The surface this antibody covered ran across three kinds of structure: a set of exposed strands, a glycine-rich loop leading into a helix, and a second helix carrying a tyrosine and several positive charges. It belonged to an acetyltransferase from Bacillus thermotolerans.

Here is the target: MNIEHENGRFFIEKDGELLAELTYAPAGSSEIEVDHTYVSDELRGQGVAGQLVDEAAEYAREQNKKIIPTCTYAKAKMERDEKYKDVLAQ

And here is the starting Fv: VH: QVQLVQSGAEVKKPGSSVKVSCKASGGSFSKFEISWVRQAPGQGLEWMGGIYPIYGSTNYAQKFQGRVTITADESTSTAYMELSSLRSEDTAVYYCARFPIWNIKREQETVWGQGTMVTVSS VL: QSVLTQPPSVSGAPGQRVTISCTGGNSFADEVFIVHWYQQLPGAAPKLLIYGNDERPSGVPDRFSGSQSGTSASLAITGLQADDEADYYCQSYLFDDNLAFFGGGTQLTVL

This is the structural model for those sequences.
Amino acid sequence: MNIEHENGRFFIEKDGELLAELTYAPAGSSEIEVDHTYVSDELRGQGVAGQLVDEAAEYAREQNKKIIPTCTYAKAKMERDEKYKDVLAQ
Amino acid sequence: QVQLVQSGAEVKKPGSSVKVSCKASGGSFSKFEISWVRQAPGQGLEWMGGIYPIYGSTNYAQKFQGRVTITADESTSTAYMELSSLRSEDTAVYYCARFPIWNIKREQETVWGQGTMVTVSS
Amino acid sequence: QSVLTQPPSVSGAPGQRVTISCTGGNSFADEVFIVHWYQQLPGAAPKLLIYGNDERPSGVPDRFSGSQSGTSASLAITGLQADDEADYYCQSYLFDDNLAFFGGGTQLTVL
């Protein structure tokens, strides 16, 4: 399953139909705010929401930025899992 | 403040269908999921399904799959829940609601409708 | 059986502290566990009490609090008042499945 990236979003699309997305926006010079996560019924049970957060975390690492998670899922995911410690904003 | 206002009480015969409306005002309609929850007399809350109007995406609890249809009309900011093949066990209060699953900064858009009593009797 | 398990009832005296547990079943073992709490007074629609495990909406007194660890969550009520007598529901989501679940509800009695 291919997660695509454009400025401000990670997403999965099939035949012109949006199947999943995570959106983010700049939050100052050194942080991005992850503010929305959506997964369609077609991608049900495949761990896609977590994969989207992983992509956002890797992007933040590559850009030397921290994530402010205001999306309820992203906040809980990043606070739970130790692997996000290096990119989670204080 | 966001409000969800539902259609009035209904009395239905077994085997028929009911369609309950849920009109949103005072906030964004299309950005966030609207769910339907029912509560039979003396029982707990039971999630039936929901719709994400901006995506046109619906999802249903397995128990109701095949009997429930949830739709939305963005032009009127109204969601609908239709339950078919009614039985006496479907007698309940039906709520529409928006749940706080999208953003911790938008708590004010987490609301429940007033409920719609649907009675199924012969 | 409910995917979210709550005790059917709890009780406490005025001024005391009570807790209400909410435990996710196997479906939540590999998922992020996010719990919302609702208060339902007799004859009323449910009202949001706690969201995102531990966030308190405006207008909810700070004697209501939530916590979460693993697949367990807890609602704590301190300084118990007669008006707290109500049914309390936890709710969670399987985000990858777009499915919501409610616990069976807990009836709080203030003695």

Everything I say about binding comes from how a structure predictor judged the interface, so structures and outcomes alike were computed rather than measured. Binder residues carry H: or L: for the heavy or light chain, numbered sequentially along each, and target residues have no prefix. Each mutant was built on the current lead, the best design up to that point, and compared with it.

The first mutant was L:N98A, in CDR-L3, where the asparagine hydrogen-bonded to the backbone of V39. It ranked level with the starting design, which remained the lead. Alanine only grazed R44, and H:Y52 lost its contact with H36, so neither that contact nor the hydrogen bond seemed to count for much.

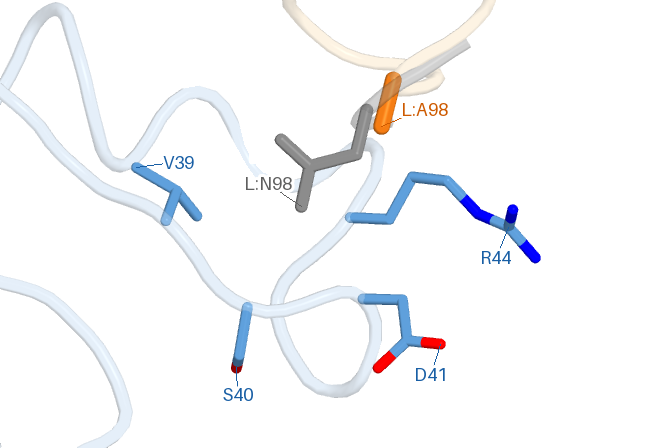
L:N98A near V39, D41 and R44, with the old side chain in gray, the new one in orange and target residues in blue. Only one of the repeated predictions is pictured each time, with dashes for its possible hydrogen bonds; only those that persist from model to model count as bonds in the text.

In the same loop, L:D96W replaced an aspartate that made a main-chain hydrogen bond with G45 and also bonded to the backbone of G47. The calculation strongly disfavored it. The model could not place this binder with confidence, so I can only infer that an indole was too bulky to sit so close to the target's backbone.

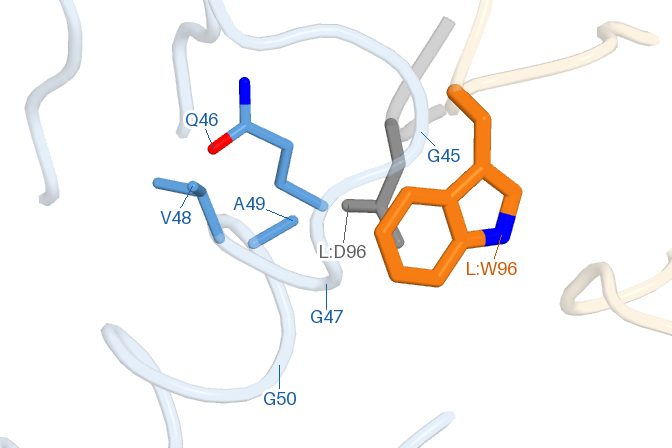
L:D96W beside the target stretch from G45 to G50.

Over in CDR-H2, H:Y55H changed a tyrosine that lay against L18, E21 and Y38 and hydrogen-bonded to E21 and H36. This mutant ranked lower. There was again no reliable pose to inspect, though the shorter histidine plausibly could not span the same partners.

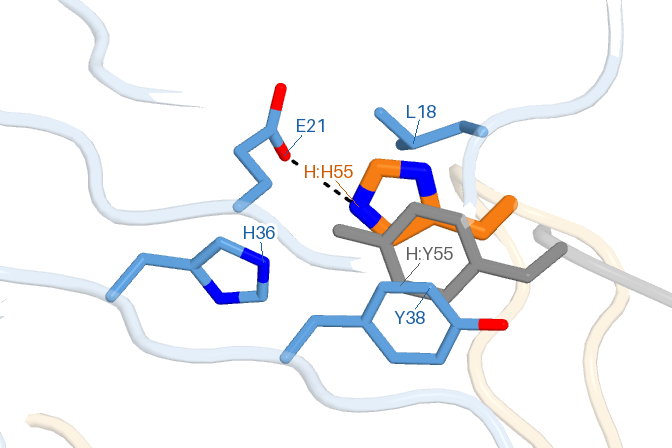
H:Y55H with L18, E21, H36 and Y38.

H:T58H altered a nearby threonine that only brushed D41. Predicted affinity was essentially unchanged, and the change was not kept. Histidine brushed D41 just as lightly, as one might expect at the rim of an interface. Contacts from H:S57 to Y38 and from H:I104 to T72 dropped away at no apparent cost.

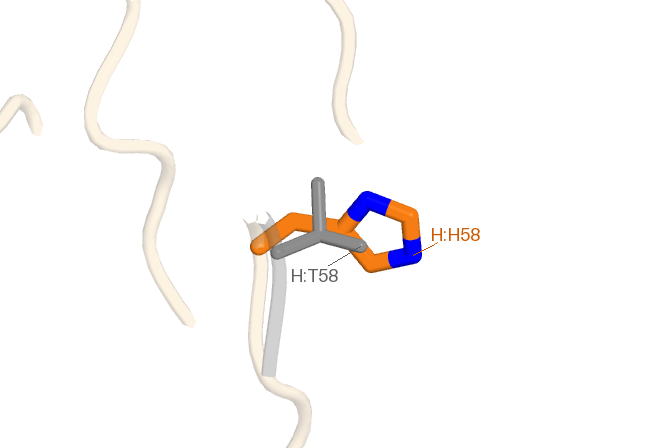
H:T58H, with no target residue near enough to be drawn.

Back in CDR-L3, L:D97W replaced an aspartate resting against R44. It outperformed the starting design in silico and became the current lead. Tryptophan covered both R44 and G45. An acid might look like the natural partner for arginine, but this one had formed no salt bridge, and a broad ring probably made better use of the exposed loop.

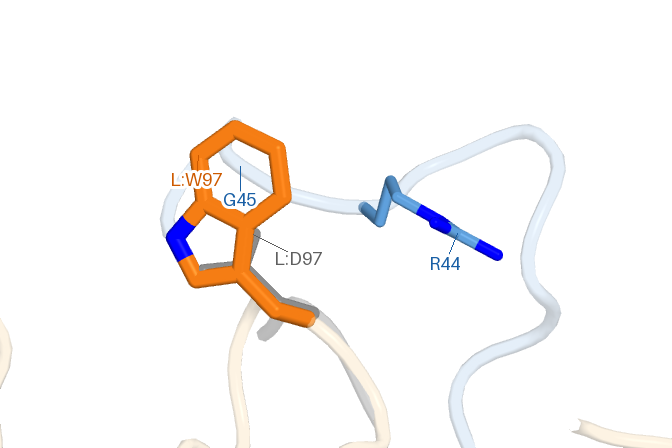
L:D97W next to R44 and G45.

With that tryptophan in place came L:V32W, at a CDR-L1 valine nestled against Y73, A76 and K77 on the charged helix. Predicted affinity was lower. The new ring kept only K77, and the L:E31 backbone let go of R80. Other contacts shifted too, including a new one from H:K31 to H36. My reading is that the large side chain could not settle into the patch that valine fitted.

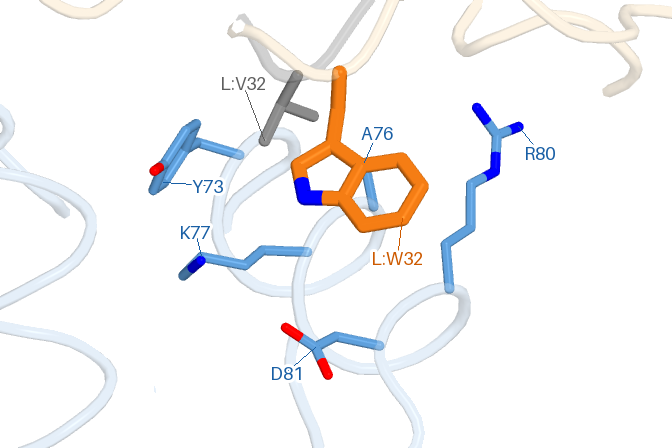
L:V32W with Y73, A76, K77 and R80.

L:N53D changed a CDR-L2 asparagine that had no consistent contact with the target. The calculation favored it, and it joined L:D97W in the current lead. The aspartate formed a salt bridge with R80, which gave up the L:E31 backbone and bonded instead to the L:F33 backbone and to framework residue L:Q68. A charge added with almost no change in shape had apparently drawn the arginine into a new network.

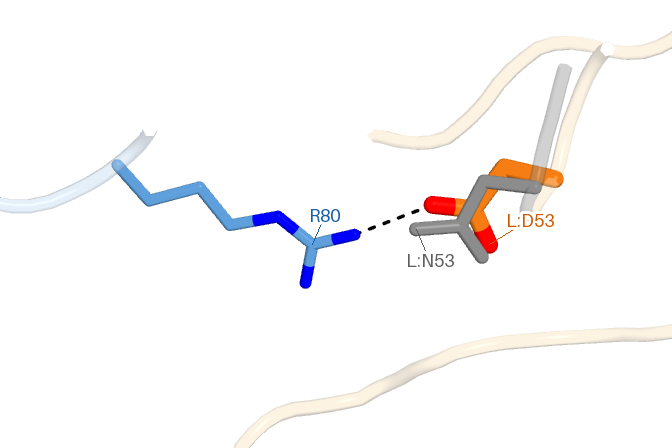
L:N53D and the target's R80.

Next was a pair, H:N59I + H:K105R. The asparagine hydrogen-bonded to R44, while the lysine, in CDR-H3, made a salt bridge with E33 and leaned on T70. The mutant ranked about even with the current lead and was set aside. Arginine preserved both of the lysine's interactions, and isoleucine traded the R44 bond for contact with D41. Either positive residue seemed able to serve E33, though neither change was tested alone.

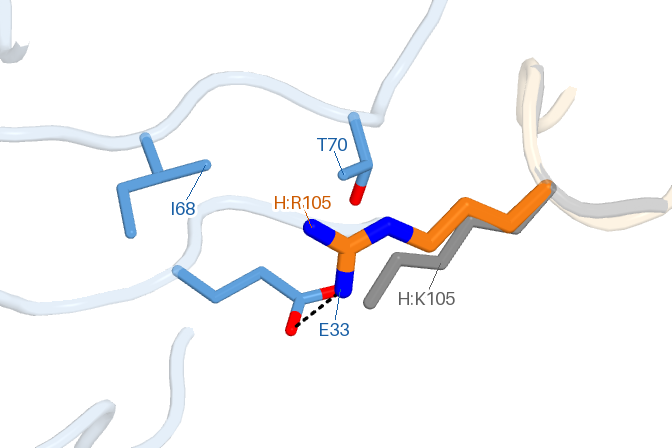
H:K105R with E33, I68 and T70.

H:S57F + H:W102S changed a serine that touched and hydrogen-bonded to Y38, along with a CDR-H3 tryptophan whose backbone paired with that of T72. In silico, this pair underperformed by a wide margin. Phenylalanine still met Y38 but without the hydrogen bond, and the new serine made only glancing contacts, losing the T72 pairing. The tryptophan may have held its loop in shape, but I cannot separate that from the loss at Y38.

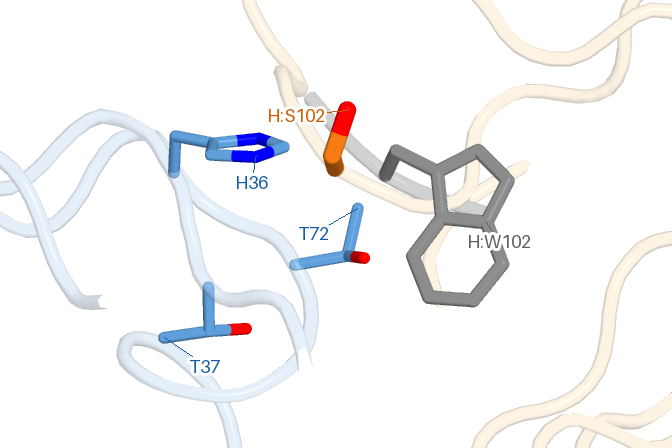
H:W102S near H36, T37 and T72.

H:Y55W + H:N103S revisited the tyrosine bonded to E21 and H36, and added an asparagine that bonded to the D35 backbone, touched T70 and reached T72 through its own backbone. The pair was disfavored by the calculation. Tryptophan lay on L18 and H36 with neither of the tyrosine's hydrogen bonds, serine hardly reached the target, and the bond from H:W102 to T72 disappeared. Lost polar contacts at either site could have been responsible.

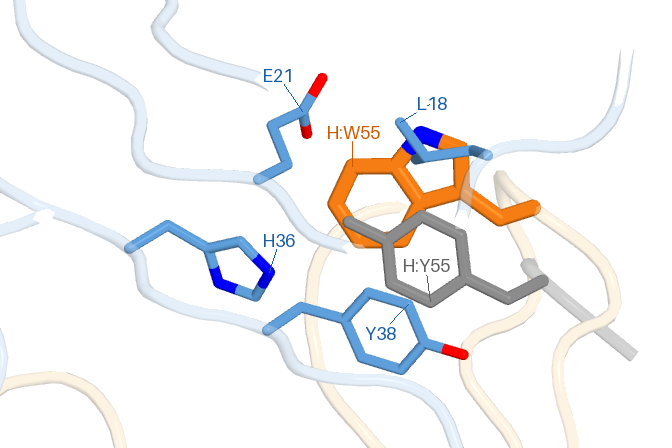
H:Y55W among L18, E21, H36 and Y38.

H:E107H replaced a CDR-H3 glutamate with no lasting target contact. The calculation was indifferent, and the current lead stood. Histidine found no partner either, which suggested that this position lay outside the working interface.

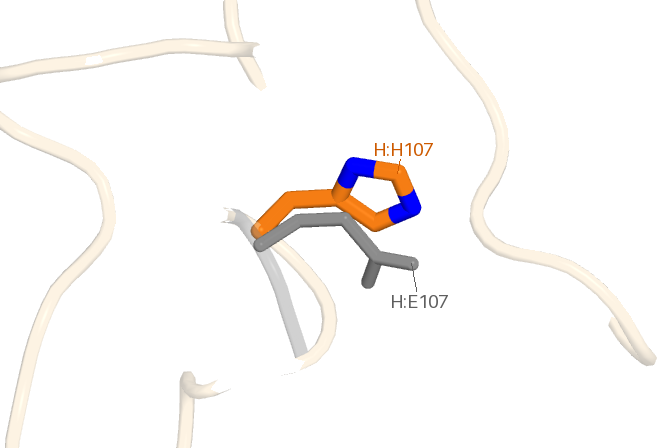
H:E107H, with no target residue within drawing distance.

In H:I101N + H:N103Q, both original residues made backbone hydrogen bonds to T72, and H:N103 also had its contacts with D35 and T70. Predicted affinity stayed about where it was, so the pair was not carried forward. H:N101 only skimmed T72, glutamine bonded to H36 instead, and H:I104 lost its packing against T70. The new bond may have offset the losses, or those contacts may have been dispensable.

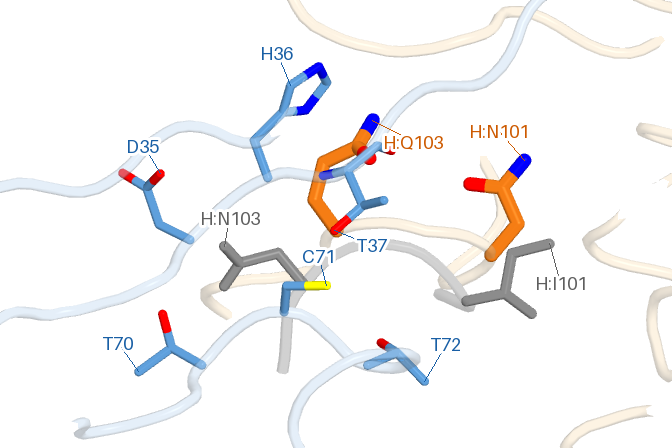
H:I101N + H:N103Q with D35, H36, T70 and T72.

H:I104P + L:W97N involved both chains. The isoleucine paired backbone to backbone with T70 and pressed against T70 and K75, while the tryptophan covered R44 and G45. This mutant ranked far lower. Proline scarcely met the target, H:I101, H:W102 and H:N103 all lost their backbone bonds to T72, and the asparagine retained only R44. Proline has no amide hydrogen to donate and restricts the backbone, so it probably disturbed CDR-H3, although removing the tryptophan may have contributed.

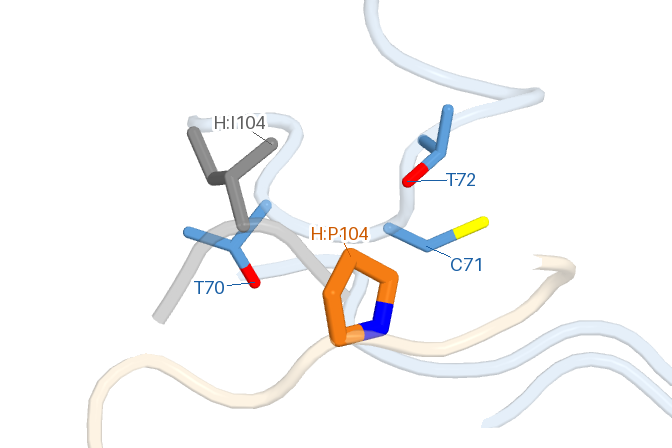
H:I104P near T70, C71 and T72, with the old binder superimposed on the new pose.

H:Y55Q put a flexible amide in place of the tyrosine that spanned L18, E21, H36 and Y38. It underperformed the current lead in silico. Glutamine held on to L18 alone, and a new contact between H:W102 and H36 did not compensate. Taken with the histidine and tryptophan mutants, this suggested that the site wanted a ring and a hydroxyl together, at tyrosine's particular reach.

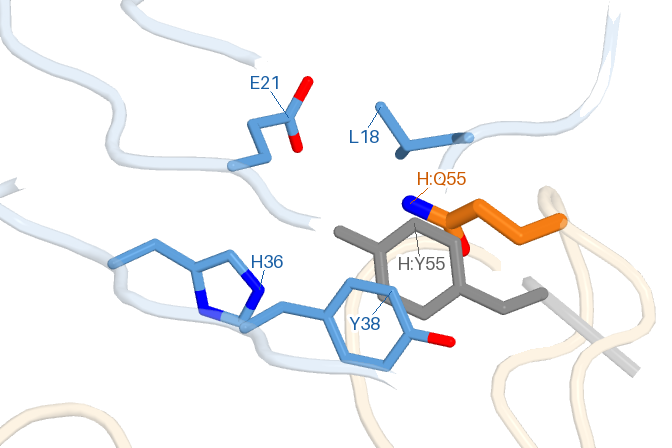
H:Y55Q alongside L18, E21, H36 and Y38.

L:I34R changed a CDR-L1 isoleucine seated against T72 and A76. Predicted affinity fell sharply. No trustworthy pose emerged, so there were no new contacts to explain it. A long cation would likely be a poor fit for a small, largely nonpolar patch flanked by K75 and R80.

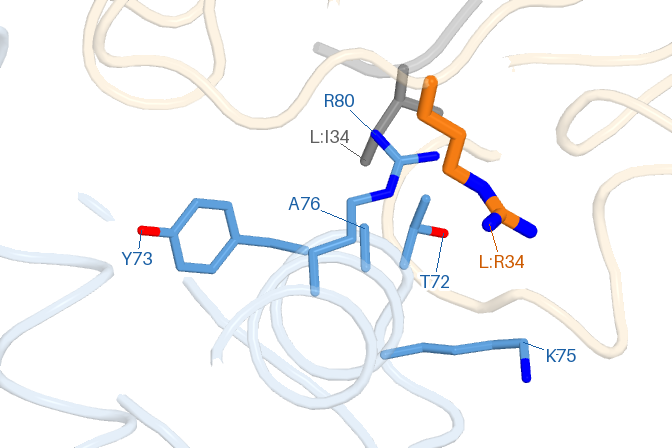
L:I34R with T72, K75, A76 and R80.

L:F95M + L:D96N altered neighbors in CDR-L3: a phenylalanine touching Y73, and the aspartate bonded to G45 and G47. The mutant ranked higher, and both changes entered the current lead. Methionine kept Y73 and also reached T37 and A49. Asparagine kept the G45 pairing, lay against G47 and A49, and hydrogen-bonded to the backbone of V48 and A49. Nearby, L:I34 shifted from T72 to Y73. A flexible hydrophobe and a small amide seemed to fit the start of this helix more closely, but neither can take the credit alone.

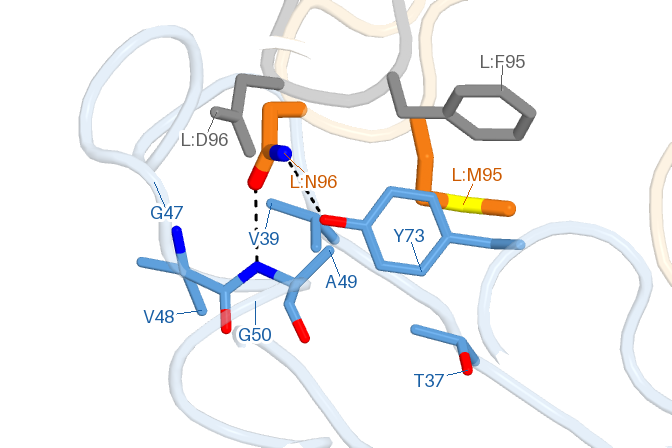
L:F95M + L:D96N with T37, G47, V48, A49 and Y73.

L:D53Y replaced the aspartate that formed the salt bridge with R80. It was heavily disfavored by the calculation. Tyrosine touched A76 and hydrogen-bonded to E79, and L:D54 gained a salt bridge with K75, while H:K31 came off H36. The new contacts apparently could not replace the charge pair with R80, which fitted with aspartate also having ranked above asparagine here.

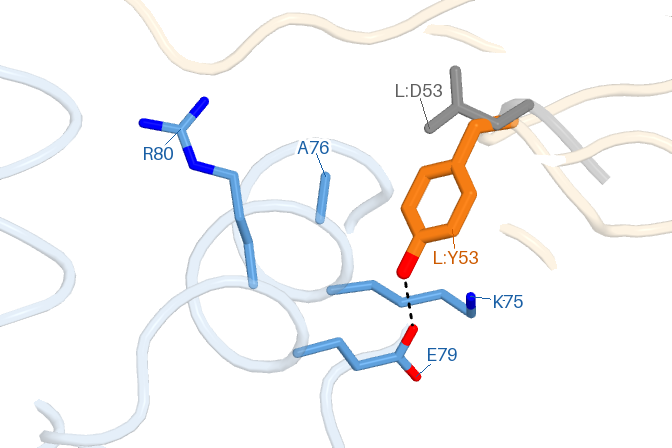
L:D53Y near K75, A76, E79 and R80.

L:V32D + L:N96Y changed the valine on Y73, A76 and K77, together with the asparagine bonded to G45, V48 and A49. Predicted affinity was far lower. The model settled on no dependable arrangement, so the cause stayed uncertain. Tyrosine may have crowded the glycine-rich loop, as I suspected of tryptophan at that position, and burying a charge in valine's place may have added a penalty.

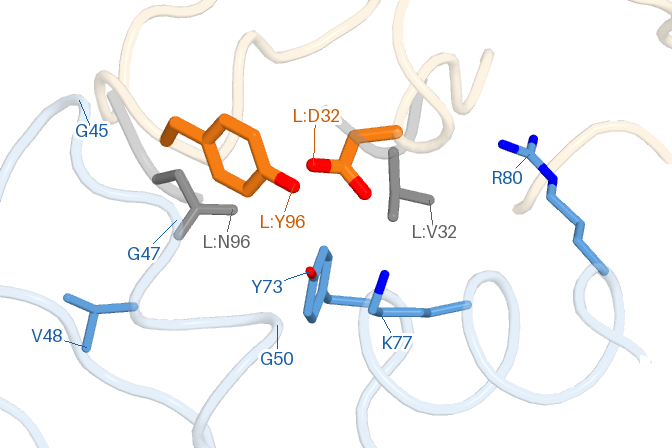
L:V32D + L:N96Y with G45, G47, V48, Y73 and K77.

The best design overall, then, carried L:N53D + L:F95M + L:D96N + L:D97W. All four changes lay in the light chain, and together they ranked far above the start, with a confidently predicted interface.

Its sequence was: VH: QVQLVQSGAEVKKPGSSVKVSCKASGGSFSKFEISWVRQAPGQGLEWMGGIYPIYGSTNYAQKFQGRVTITADESTSTAYMELSSLRSEDTAVYYCARFPIWNIKREQETVWGQGTMVTVSS VL: QSVLTQPPSVSGAPGQRVTISCTGGNSFADEVFIVHWYQQLPGAAPKLLIYGDDERPSGVPDRFSGSQSGTSASLAITGLQADDEADYYCQSYLMNWNLAFFGGGTQLTVL

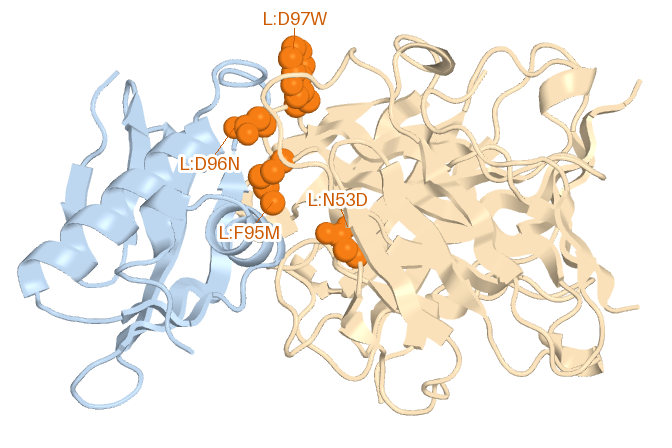
The whole final complex, with the target in pale blue, the binder in pale orange and the side chains that differ from the start as orange spheres.

So what did this target want from a binder? On the strands, the predictions favored tyrosine at H:55, packing with its ring and hydrogen-bonding to E21 and H36. They favored a CDR-H3 whose backbone could pair with T70 and T72, as it did with H:W102 and H:I104, and they accepted either lysine or arginine at H:105 opposite E33. On the charged helix, they preferred compact hydrophobic side chains at L:32 and L:34 and an aspartate at L:53 facing R80. Around the glycine-rich loop, they favored methionine at L:95 together with a small hydrogen-bonding asparagine at L:96, and a broad aromatic ring at L:97.

They disfavored bulk at L:32 and L:96, arginine at L:34, and giving up either the H:55 tyrosine or the L:53 acid. On the weaker evidence of paired changes, I would also avoid proline at H:104, an acid at L:32, and the combination of a large H:57 with a small H:102. And remember that tryptophan raised predicted affinity at L:97 and sharply lowered it one residue away, at L:96, so ask how much room a position has before you fill it.